The surface to be covered here is awkwardly mixed. Strands and loops of the target place aromatic and aliphatic side chains next to arginines and a glutamate, so a binder has to offer grease in some places and the right charge in others, often one residue apart. The target is a DUF985 domain-containing protein from Actinomycetes, and the binder is an 83-residue minibinder. All structures and outcomes on this page are computed; nothing has been measured in a laboratory.

Target sequence: MTNPTAASGAANAADAADAADDTRPATAQLLNLEAHPEGGWFRRTWAGTSPVETPNGARPSATCIHYLLVPGEHSDWHVVANDEIWMWHGPGTLELSLGGSGDLPDAENVQRFVLGPDLANGHVAQVVVPAGVWQAGRLTADSEVLVSCFVSPGFDFADWRLVN

Starting binder sequence: SEEERLARQLLRALKKAEKELEEIAKDDDELRKDWENGKLKLWNLTIKSGENYEFTFVWKTKDGRFIRINRTFRRGDDDDDDR

Structure prediction before any mutation:
């Protein structure tokens, strides 16, 4: 507490200690995001209520997440068995790389998109990643990016594979 | 949600698998060298969902060997999501 308001430095120290216990990026704290195994921060925001059958079991009709990358982070190469859409919210720009449908990402034939605000210079607001296509994300500048990632049929980690 | 819970379990399982890899590296000079130099690359991470979750972690060494570690967790028993 140490704040002038309390004449009690112990209270300010306790408040500061509580804040320091949450080491997530500020935007992850605001949106209550958790660490993702592929990198970055996420939370499921919605799941469709009409289940669909897939070869890997029943899934929600679709799912959506918040997904955040902050400076120093990236989304590692991963593949999902279902279609995924990245929908850009800013403020920074993000390069999404698509690496084909092979057993591993095809380093010689990467297709790249920049999610960002400069539509006149080839930025896009959304990218569709077809089922089975390798994908990776990186920030193009020292500024965080929030996206929504929509997956249909809904996301399940049993449909997901990671390499780095 | 189930996605967040599984993500937490996967991250913890990865940390445990990395500790096991470090122990294996103590007895393998080439692997230890790759480990110490930051050259071990997580090559593949998959999840099999049945009666239990089975996480498979595969690392690739600089000289092209593959190290596979499996971790199995009971569904719902090791959940730390503050239910």
């Amino acid at each position: 507490m140490t704040n002038p308001t309390a004449a009690s430095g112990a209270a300010n120290a306790a408040d500061a200690a509580d804040a320091a216990d949450d080491t997530r990026p500020a935007t992850a704290q605001l949106l209550n995001l958790e660490a993702h195994p592929e990198g970055g921060w996420f939370r499921r925001t919605w799941a469709g209520t009409s289940p669909v059958e897939t070869p890997n079991g029943a899934r929600p009709s679709a799912t959506c997440i918040h997904y955040l990358l902050v400076p120093g982070e990236h989304s590692d190469w991963h593949v999902v068995a279902n279609d995924e859409i990245w929908m850009w919210h800013g403020p920074g720009t993000l390069e999404l790389s698509l690496g084909g449908s092979g057993d591993l990402p095809d380093a010689e034939n990467v297709q790249r998109f920049v999610l960002g605000p400069d539509l006149a210079n080839g930025h896009v607001a959304q990218v569709v990643v077809p089922a089975g296509v390798w994908q990776a994300g990186r920030l193009t500048a020292d500024s965080e990016v929030l996206v929504s990632c929509f997956v249909s049929p809904g996301f399940d980690f049993a449909d997901w594979r990671l390499v780095n | 949600s189930e996605e967040e819970r599984l993500a937490r379990q996967l991250l913890r399982a990865l940390k445990k698998a990395e500790k096991e890899l470090e122990e294996i590296a103590k007895d393998d000079d080439e692997l230890r060298k790759d480990w110490e130099n930051g050259k071990l690359k997580l090559w593949n991470l998959t999840i099999k969902s049945g009666e239990n979750y089975e996480f498979t972690f595969v690392w690739k060494t600089k000289d092209g060997r593959f190290i596979r570690i499996n971790r199995t967790f009971r569904r719902g028993d090791d959940d730390d999501d503050d239910r």

The binder uses two elements. Helix 1 lies over target Glu34, Ala35, Pro37, Phe42, Arg43, Arg44 and Phe157, with binder Glu3 and Arg8 forming salt bridges to target Arg44 and Glu34. Strand 1 runs beside the target's last strand, where the backbones of binder Leu42 and Leu45 hydrogen-bond with those of target Asn164 and Leu162. Each step below is compared with the baseline, the running best design.

## Step 1: positions 3, 7, 41 and 45

Provided p.Glu3Gln + p.Ala7Ser + p.Lys41Arg + p.Leu45Phe is present, the binder's hold on the target is predicted to loosen greatly. The baseline stays as it is. Before the change, Glu3 pairs with target Arg44 and touches three phenylalanines, Ala7 sits among target Pro37, Phe42 and Phe157, Lys41 grazes Asn164, and Leu45 covers Trp160 and Leu162. With all four substitutions, the model no longer settles on a binding pose. One possible reason is that Ser7 brings a polar group into a greasy pocket, but the four effects cannot be separated.

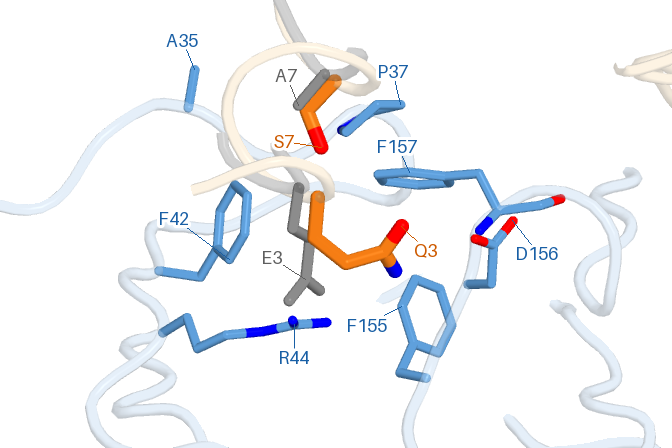
p.Glu3Gln and p.Ala7Ser laid onto the baseline pose, near target Pro37, Phe42, Arg44 and Phe157; the old side chains are gray, the new ones orange and the target's residues blue. Here and below, any dashes link polar atoms that lie close in one sampled model; a bond that most other predictions lack is treated as absent in the text.

## Step 2: positions 3 and 75

p.Glu3Leu + p.Arg75Lys is likely an improvement, and this pair becomes the new baseline. On helix 1, Leu3 keeps all of Glu3's neighbors, target Phe42, Arg44, Phe155 and Phe157, but gives up the salt bridge to Arg44. Residue 75 lies in a loop and has no steady contact with the target before or after. A greasy side chain plausibly suits the three phenylalanines well enough to offset the lost charge pair, though the two substitutions are not tested apart.

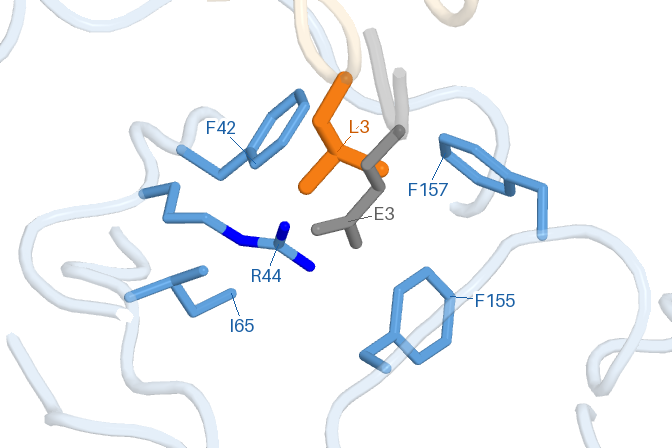
p.Glu3Leu beside target Phe42, Arg44, Phe155 and Phe157.

## Step 3: positions 43 and 45

For p.Trp43Phe + p.Leu45Glu, the model expects binding to fall sharply, so the baseline is kept. Both residues are on strand 1. Trp43 rests on target Leu104, while Leu45 covers target Trp160 and Leu162 and pairs with Leu162 through its backbone. The modified binder has no dependable pose. Glu45 would set a negative charge against two greasy residues, which may be part of the trouble; the smaller Phe43 may contribute too.

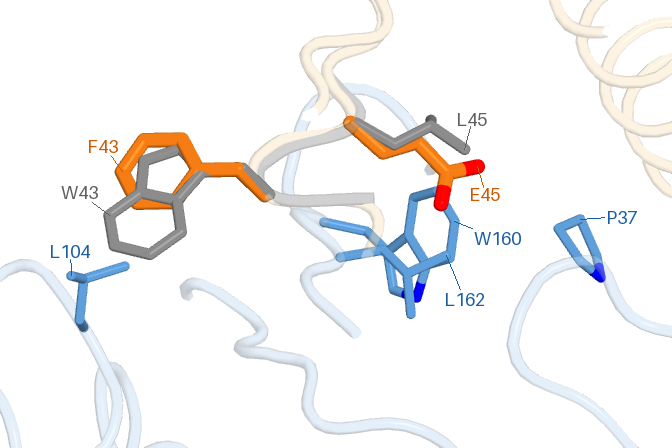
p.Trp43Phe and p.Leu45Glu laid onto the baseline pose, near target Leu104, Trp160 and Leu162.

## Step 4: positions 3 and 44

If the binder takes on p.Leu3Glu + p.Asn44Ile, its engagement with the target will likely be impaired, though less drastically than in step 3. The baseline does not move. Glu3 recovers the salt bridge to target Arg44 and keeps its contacts with the phenylalanines, and binder Ser1 now reaches Arg44 as well. On strand 1, Asn44 had lain against target Arg161, whereas Ile44 only brushes Leu162 and Val163. The likely cost is there, since greasy Ile has little to offer a charged arginine, but the pair is judged together.

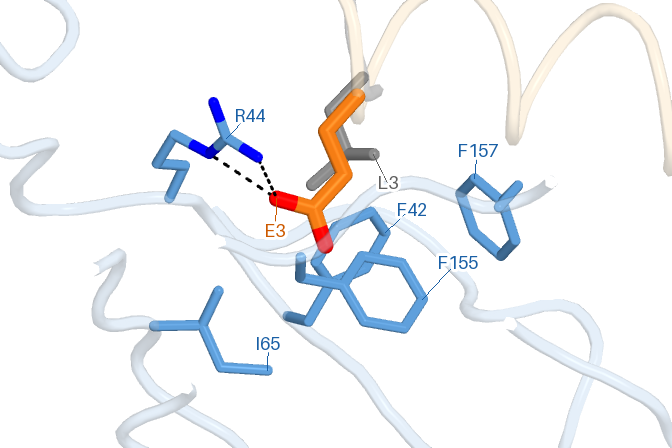
p.Leu3Glu beside target Phe42, Arg44, Phe155 and Phe157.

## Step 5: position 46

From what the model says, p.Thr46Val likely diminishes binding, and by a wide margin. The baseline remains. Thr46, on strand 1, lies against target Arg161; with Val46 the predicted pose is lost. As this is a single substitution, the effect belongs to it. Valine is close to threonine in size but has no hydroxyl, so the loss of polarity beside Arg161 is a reasonable, unproven explanation.

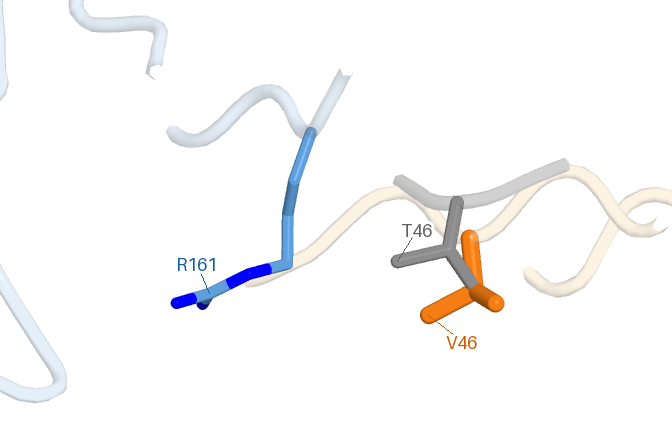
p.Thr46Val laid onto the baseline pose, near target Arg161.

## Step 6: position 10

Provided p.Leu10Ile is present, the binder's hold on the target is predicted to tighten. This substitution is carried forward into the baseline. Leu10, on helix 1, touches target Pro37 and Trp160; Ile10 stays on Pro37 but exchanges Trp160 for Phe157. Both side chains are greasy and equal in size, so the gain probably comes from how the branched one fits. The contacts alone do not show why Phe157 is the better partner.

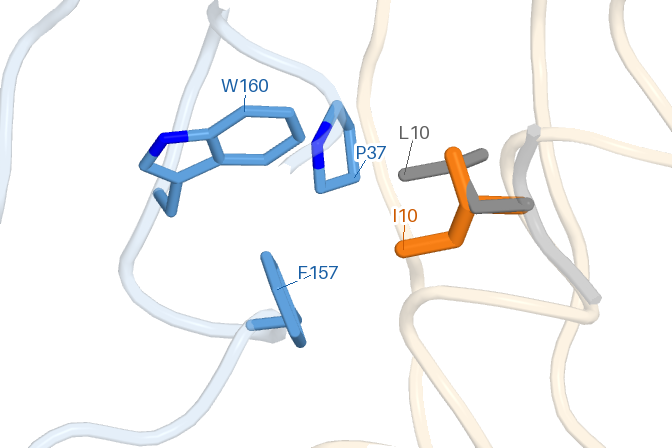
p.Leu10Ile beside target Pro37, Phe157 and Trp160.

## Step 7: positions 4, 11, 18 and 45

p.Glu4Lys + p.Leu11Ile + p.Glu18Asn + p.Leu45Ile is likely a severe setback, and the baseline stands. Glu4 touches target Glu34, Phe42 and Arg43, and its side chain hydrogen-bonds to the backbone of Arg44. Leu11 covers target Ala35 and Pro37, Leu45 covers Trp160 and Leu162, and Glu18 has no steady contact. None of these contacts can be relied on in the new model. Lys4 would bring a positive charge near Arg43 and Arg44, a probable penalty, but the blame cannot be divided among the four.

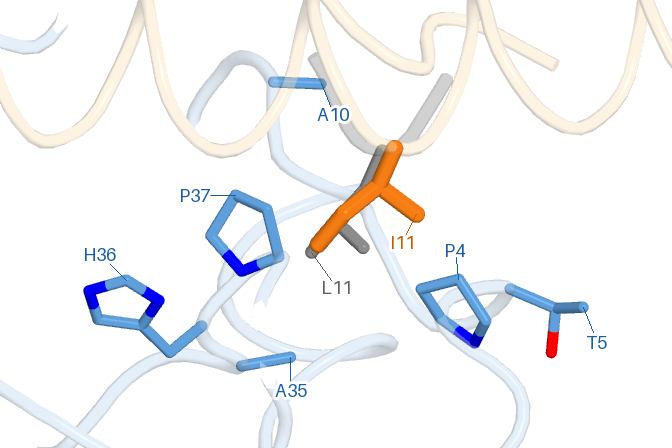
p.Leu11Ile near target Ala35, His36 and Pro37.

## Step 8: position 41

For p.Lys41Asn, the model expects binding to fall steeply, and the baseline is unchanged. Lys41 sits at the start of strand 1 and has no steady contact with the target in the current baseline. Even so, this one substitution is enough to leave the binder without a trustworthy pose. The contacts do not explain it.

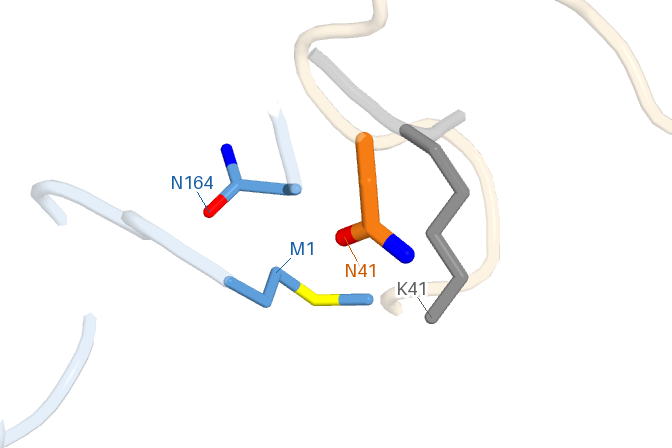
p.Lys41Asn laid onto the baseline pose, near target Met1 and Asn164.

## Step 9: position 63

If the binder takes on p.Asp63Ser, its engagement with the target will likely be preserved. The result is about level, so the substitution is not carried forward. Asp63 is in a loop away from the interface, and neither it nor Ser63 makes steady contact with the target. Losing a charge here seems to matter little because nothing on the target is near enough to feel it.

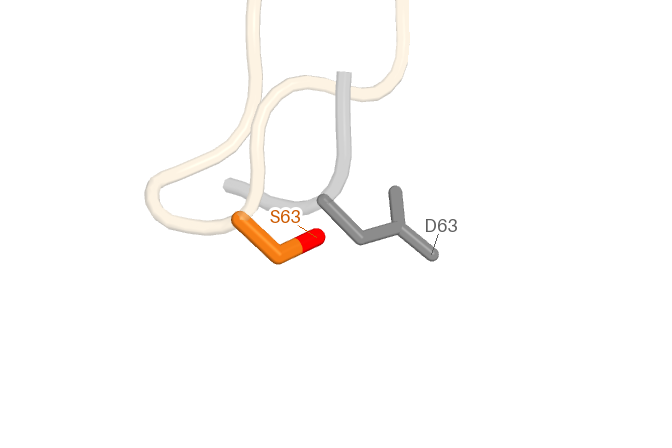
p.Asp63Ser, with no target residue close enough to be drawn.

## Step 10: positions 3, 44, 45 and 46

From what the model says, p.Leu3Glu + p.Asn44Ile + p.Leu45Glu + p.Thr46Val likely enhances binding, and all four enter the baseline. Glu3 regains its salt bridge to target Arg44 and still touches Phe42 and Phe155. On strand 1 the contacts move along by one residue. Ile44 takes over Leu45's place on target Trp160 and Leu162, including the backbone hydrogen bond to Leu162. Glu45 takes over Thr46's place against Arg161, and Val46 reaches Phe157, Ala158 and Trp160, where Ile47 had been. Trp43 also gains Val163.

The likely logic is that each new side chain now meets a matching neighbor: grease on grease, and a negative charge by an arginine. Three of these substitutions appeared in losing steps in the earlier arrangement, so they are best read as a set.

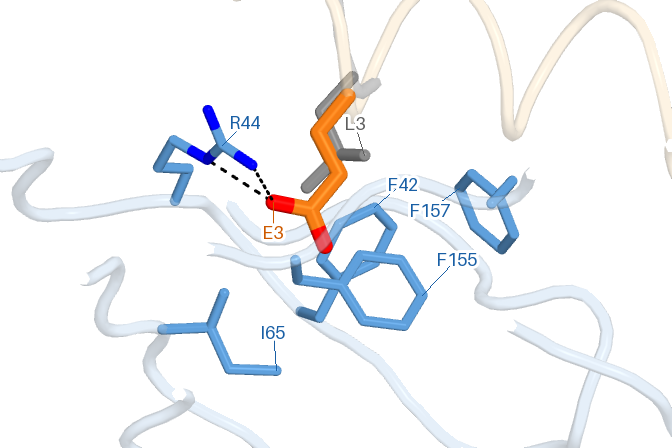
p.Leu3Glu beside target Phe42, Arg44, Phe155 and Phe157.

## Step 11: position 41

Provided p.Lys41Glu is present, the binder's hold on the target is predicted to loosen greatly, so the baseline is retained. Lys41 now grazes target Asn164, and with Glu41 the pose falls apart in the model. Like p.Lys41Asn, this single substitution removes a positive charge. That shared loss may matter, but the contacts show no charged partner for Lys41, and so slight a touch does not account for so large an effect.

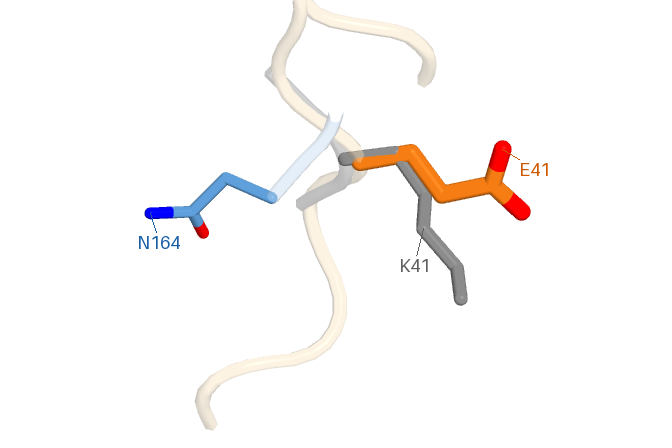
p.Lys41Glu laid onto the baseline pose, near target Asn164.

## Step 12: positions 3, 7, 8 and 10

p.Glu3Val + p.Ala7Leu + p.Arg8Thr + p.Ile10Thr is likely a major setback, and the baseline carries on. All four lie on the helix face that meets the target. Glu3 and Arg8 hold salt bridges to target Arg44 and Glu34, Ala7 fits among Pro37, Phe42 and Phe157, and Ile10 rests on Pro37 and Phe157. The model cannot place the changed helix with any certainty. Thr8 has no charge with which to answer Glu34, one likely cost among several that remain entangled.

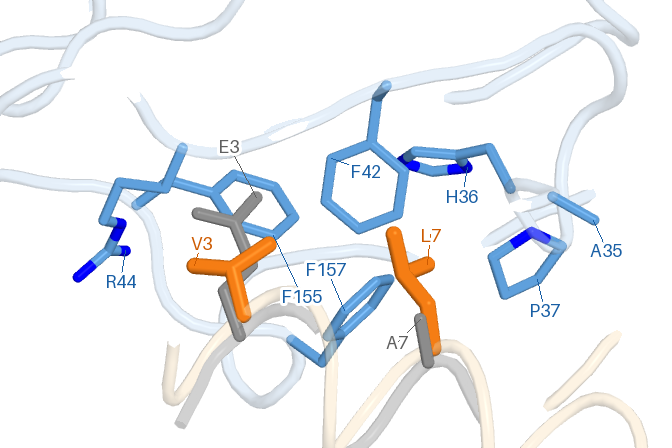
p.Glu3Val and p.Ala7Leu laid onto the baseline pose, near target Pro37, Phe42, Arg44, Phe155 and Phe157.

## Step 13: positions 3, 7, 42 and 44

For p.Glu3Arg + p.Ala7Gln + p.Leu42Met + p.Ile44Phe, the model expects binding to fall heavily. The baseline holds its place. Here the helix and the strand change together: Glu3 pairs with target Arg44, Ala7 sits by Pro37 and two phenylalanines, Leu42 lies on Asn164 and pairs with its backbone, and Ile44 covers Trp160 and Leu162. No reliable pose survives. Arg3 would face Arg44 with a like charge, which probably hurts, though its share of the loss is unknown.

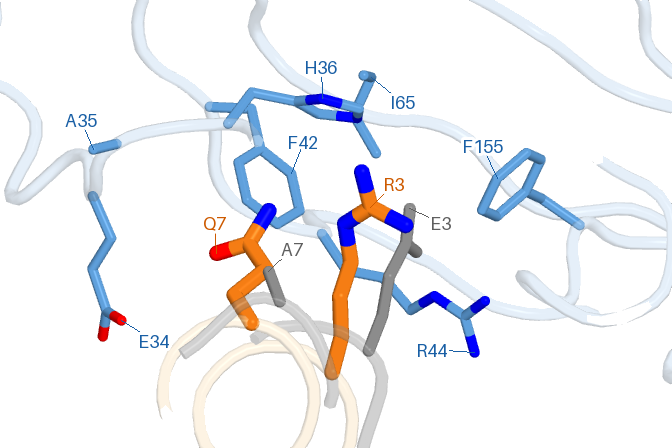
p.Glu3Arg and p.Ala7Gln laid onto the baseline pose, near target Glu34, Phe42, Arg44 and Phe155.

## Step 14: positions 34 and 43

If the binder takes on p.Asp34Ala + p.Trp43Phe, its engagement with the target will likely be badly impaired, and the baseline stays put. Asp34, on helix 2, has no steady contact with the target. Trp43, on strand 1, lies on target Leu104 and Val163. The new model gives no convincing pose. Phenylalanine is smaller than tryptophan and may cover those two greasy residues less fully, but p.Asp34Ala has not been ruled out as a contributor.

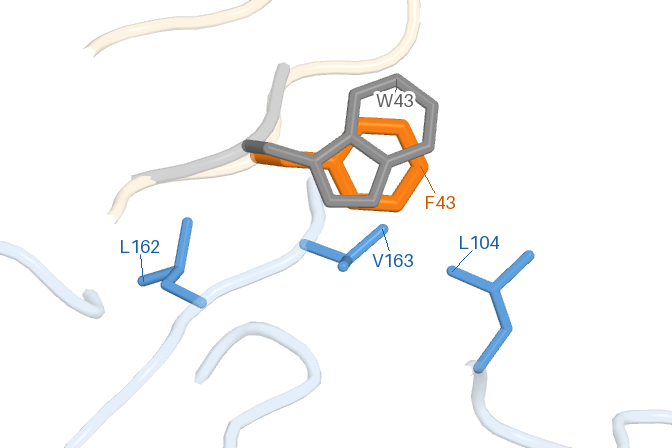
p.Trp43Phe laid onto the baseline pose, near target Leu104, Leu162 and Val163.

## Step 15: position 73

From what the model says, p.Phe73Arg likely has no real effect on binding, and it is not adopted. Residue 73 is on strand 3 and has no steady contact with the target as either phenylalanine or arginine. Swapping a large aromatic for a positive charge is a drastic change, so the level result suggests that this position lies outside the working interface.

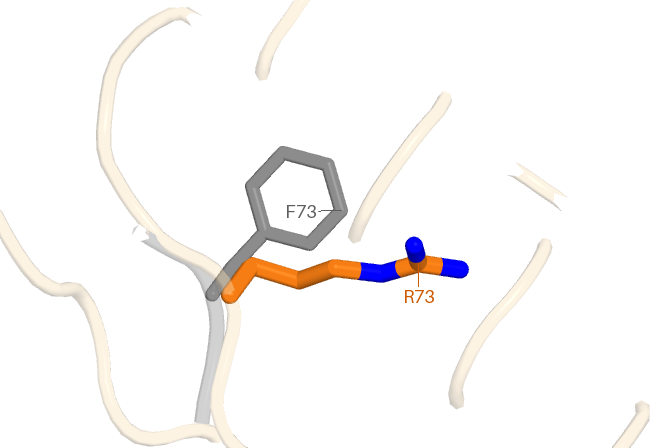
p.Phe73Arg, with no target residue close enough to be drawn.

## Step 16: positions 4 and 42

Provided p.Glu4Ala + p.Leu42Gln is present, the binder's hold on the target is predicted to loosen greatly, leaving the baseline in force. Ala4 only grazes target Glu34 and Phe42, losing Arg43 and the side chain's hydrogen bond to the backbone of Arg44. Gln42 keeps its backbone pairing and its contact with Asn164. Elsewhere, binder Tyr53 gains a hydrogen bond to target Asp156, while binder Lys48 comes close to Arg59, a like charge. The short, uncharged Ala4 is the more visible loss, but the pair is not separated.

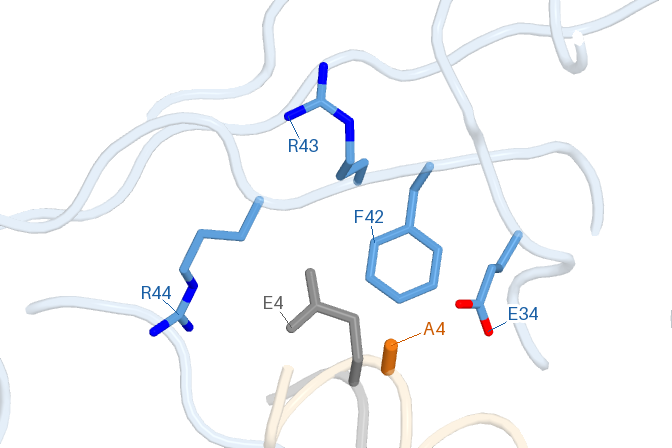
p.Glu4Ala beside target Glu34, Phe42, Arg43 and Arg44.

## Step 17: position 68

p.Arg68Lys is likely a wash, and the baseline is left alone. Residue 68 is on strand 3, with no steady contact with the target before or after. The substitution also keeps the positive charge, so there is little reason to expect a difference.

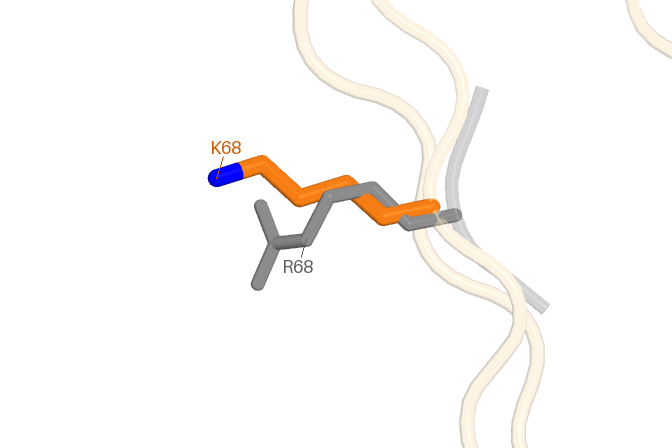
p.Arg68Lys, with no target residue close enough to be drawn.

## Step 18: position 45

For p.Glu45Met, the model expects binding to fall dramatically, so the baseline keeps Glu45. In the arrangement adopted at step 10, Glu45 lies against target Arg161. With methionine there, the pose is no longer dependable. This is a single substitution, and the likeliest reason is simple: methionine has no negative charge to set beside the arginine.

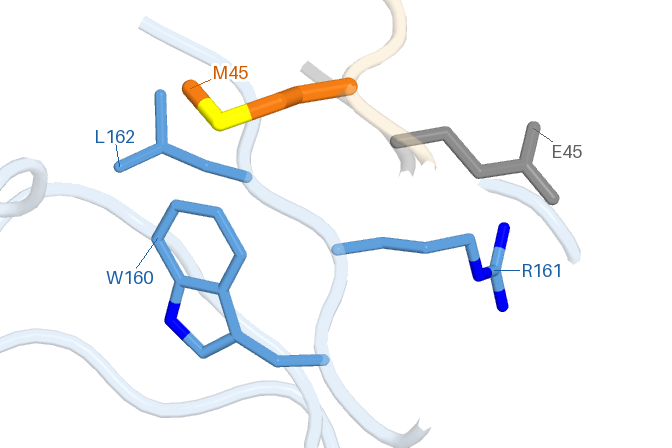
p.Glu45Met laid onto the baseline pose, near target Trp160, Arg161 and Leu162.

## The final design

The best design is the baseline formed at step 10. Relative to the start it carries p.Leu10Ile + p.Asn44Ile + p.Leu45Glu + p.Thr46Val + p.Arg75Lys, with Glu3 back in its original place. It is predicted to bind far better than the starting design, with a confidently modelled interface.

Final binder sequence: SEEERLARQILRALKKAEKELEEIAKDDDELRKDWENGKLKLWIEVIKSGENYEFTFVWKTKDGRFIRINRTFRKGDDDDDDR

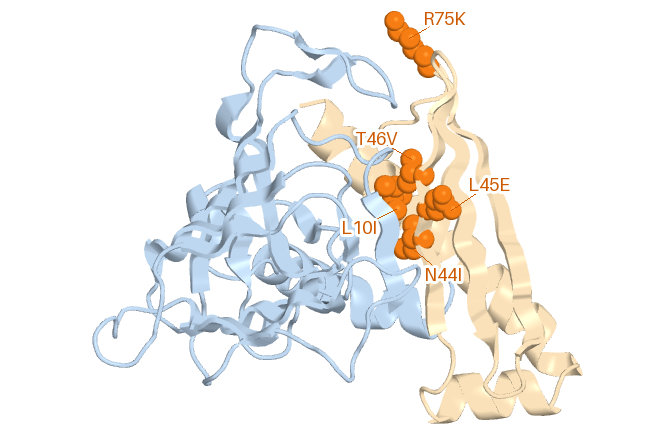
The whole final complex, with the target in pale blue, the binder in pale orange and the side chains that differ from the start as orange spheres.

## What this target wants from a binder

The predictions favor a helix that combines grease with well-placed charge. Positions 6, 10 and 11 supply greasy contacts to Pro37, Phe157 and Ala35; isoleucine at 10 is the one helix gain seen in isolation. Position 7 appears to want small alanine, though its replacements were only tried in groups. Glu4 and Arg8 look worth keeping for Arg44's backbone and Glu34. Position 3 is less settled: leucine and glutamate each appear in an improving step, while arginine there risks repelling Arg44.

On the strand, the favored pattern is Trp43 on Leu104 and Val163, Ile44 on Trp160 and Leu162, Glu45 by Arg161, and Val46 on Phe157, Ala158 and Trp160. These residues work as a register, so moving one alone can put grease by the arginine or charge on the grease. Lys41 should stay, even though its contacts do not say why.

Positions 63, 68 and 73 tolerate change but offer no evident gain. What to avoid is a side chain whose character clashes with its immediate neighbor on the target.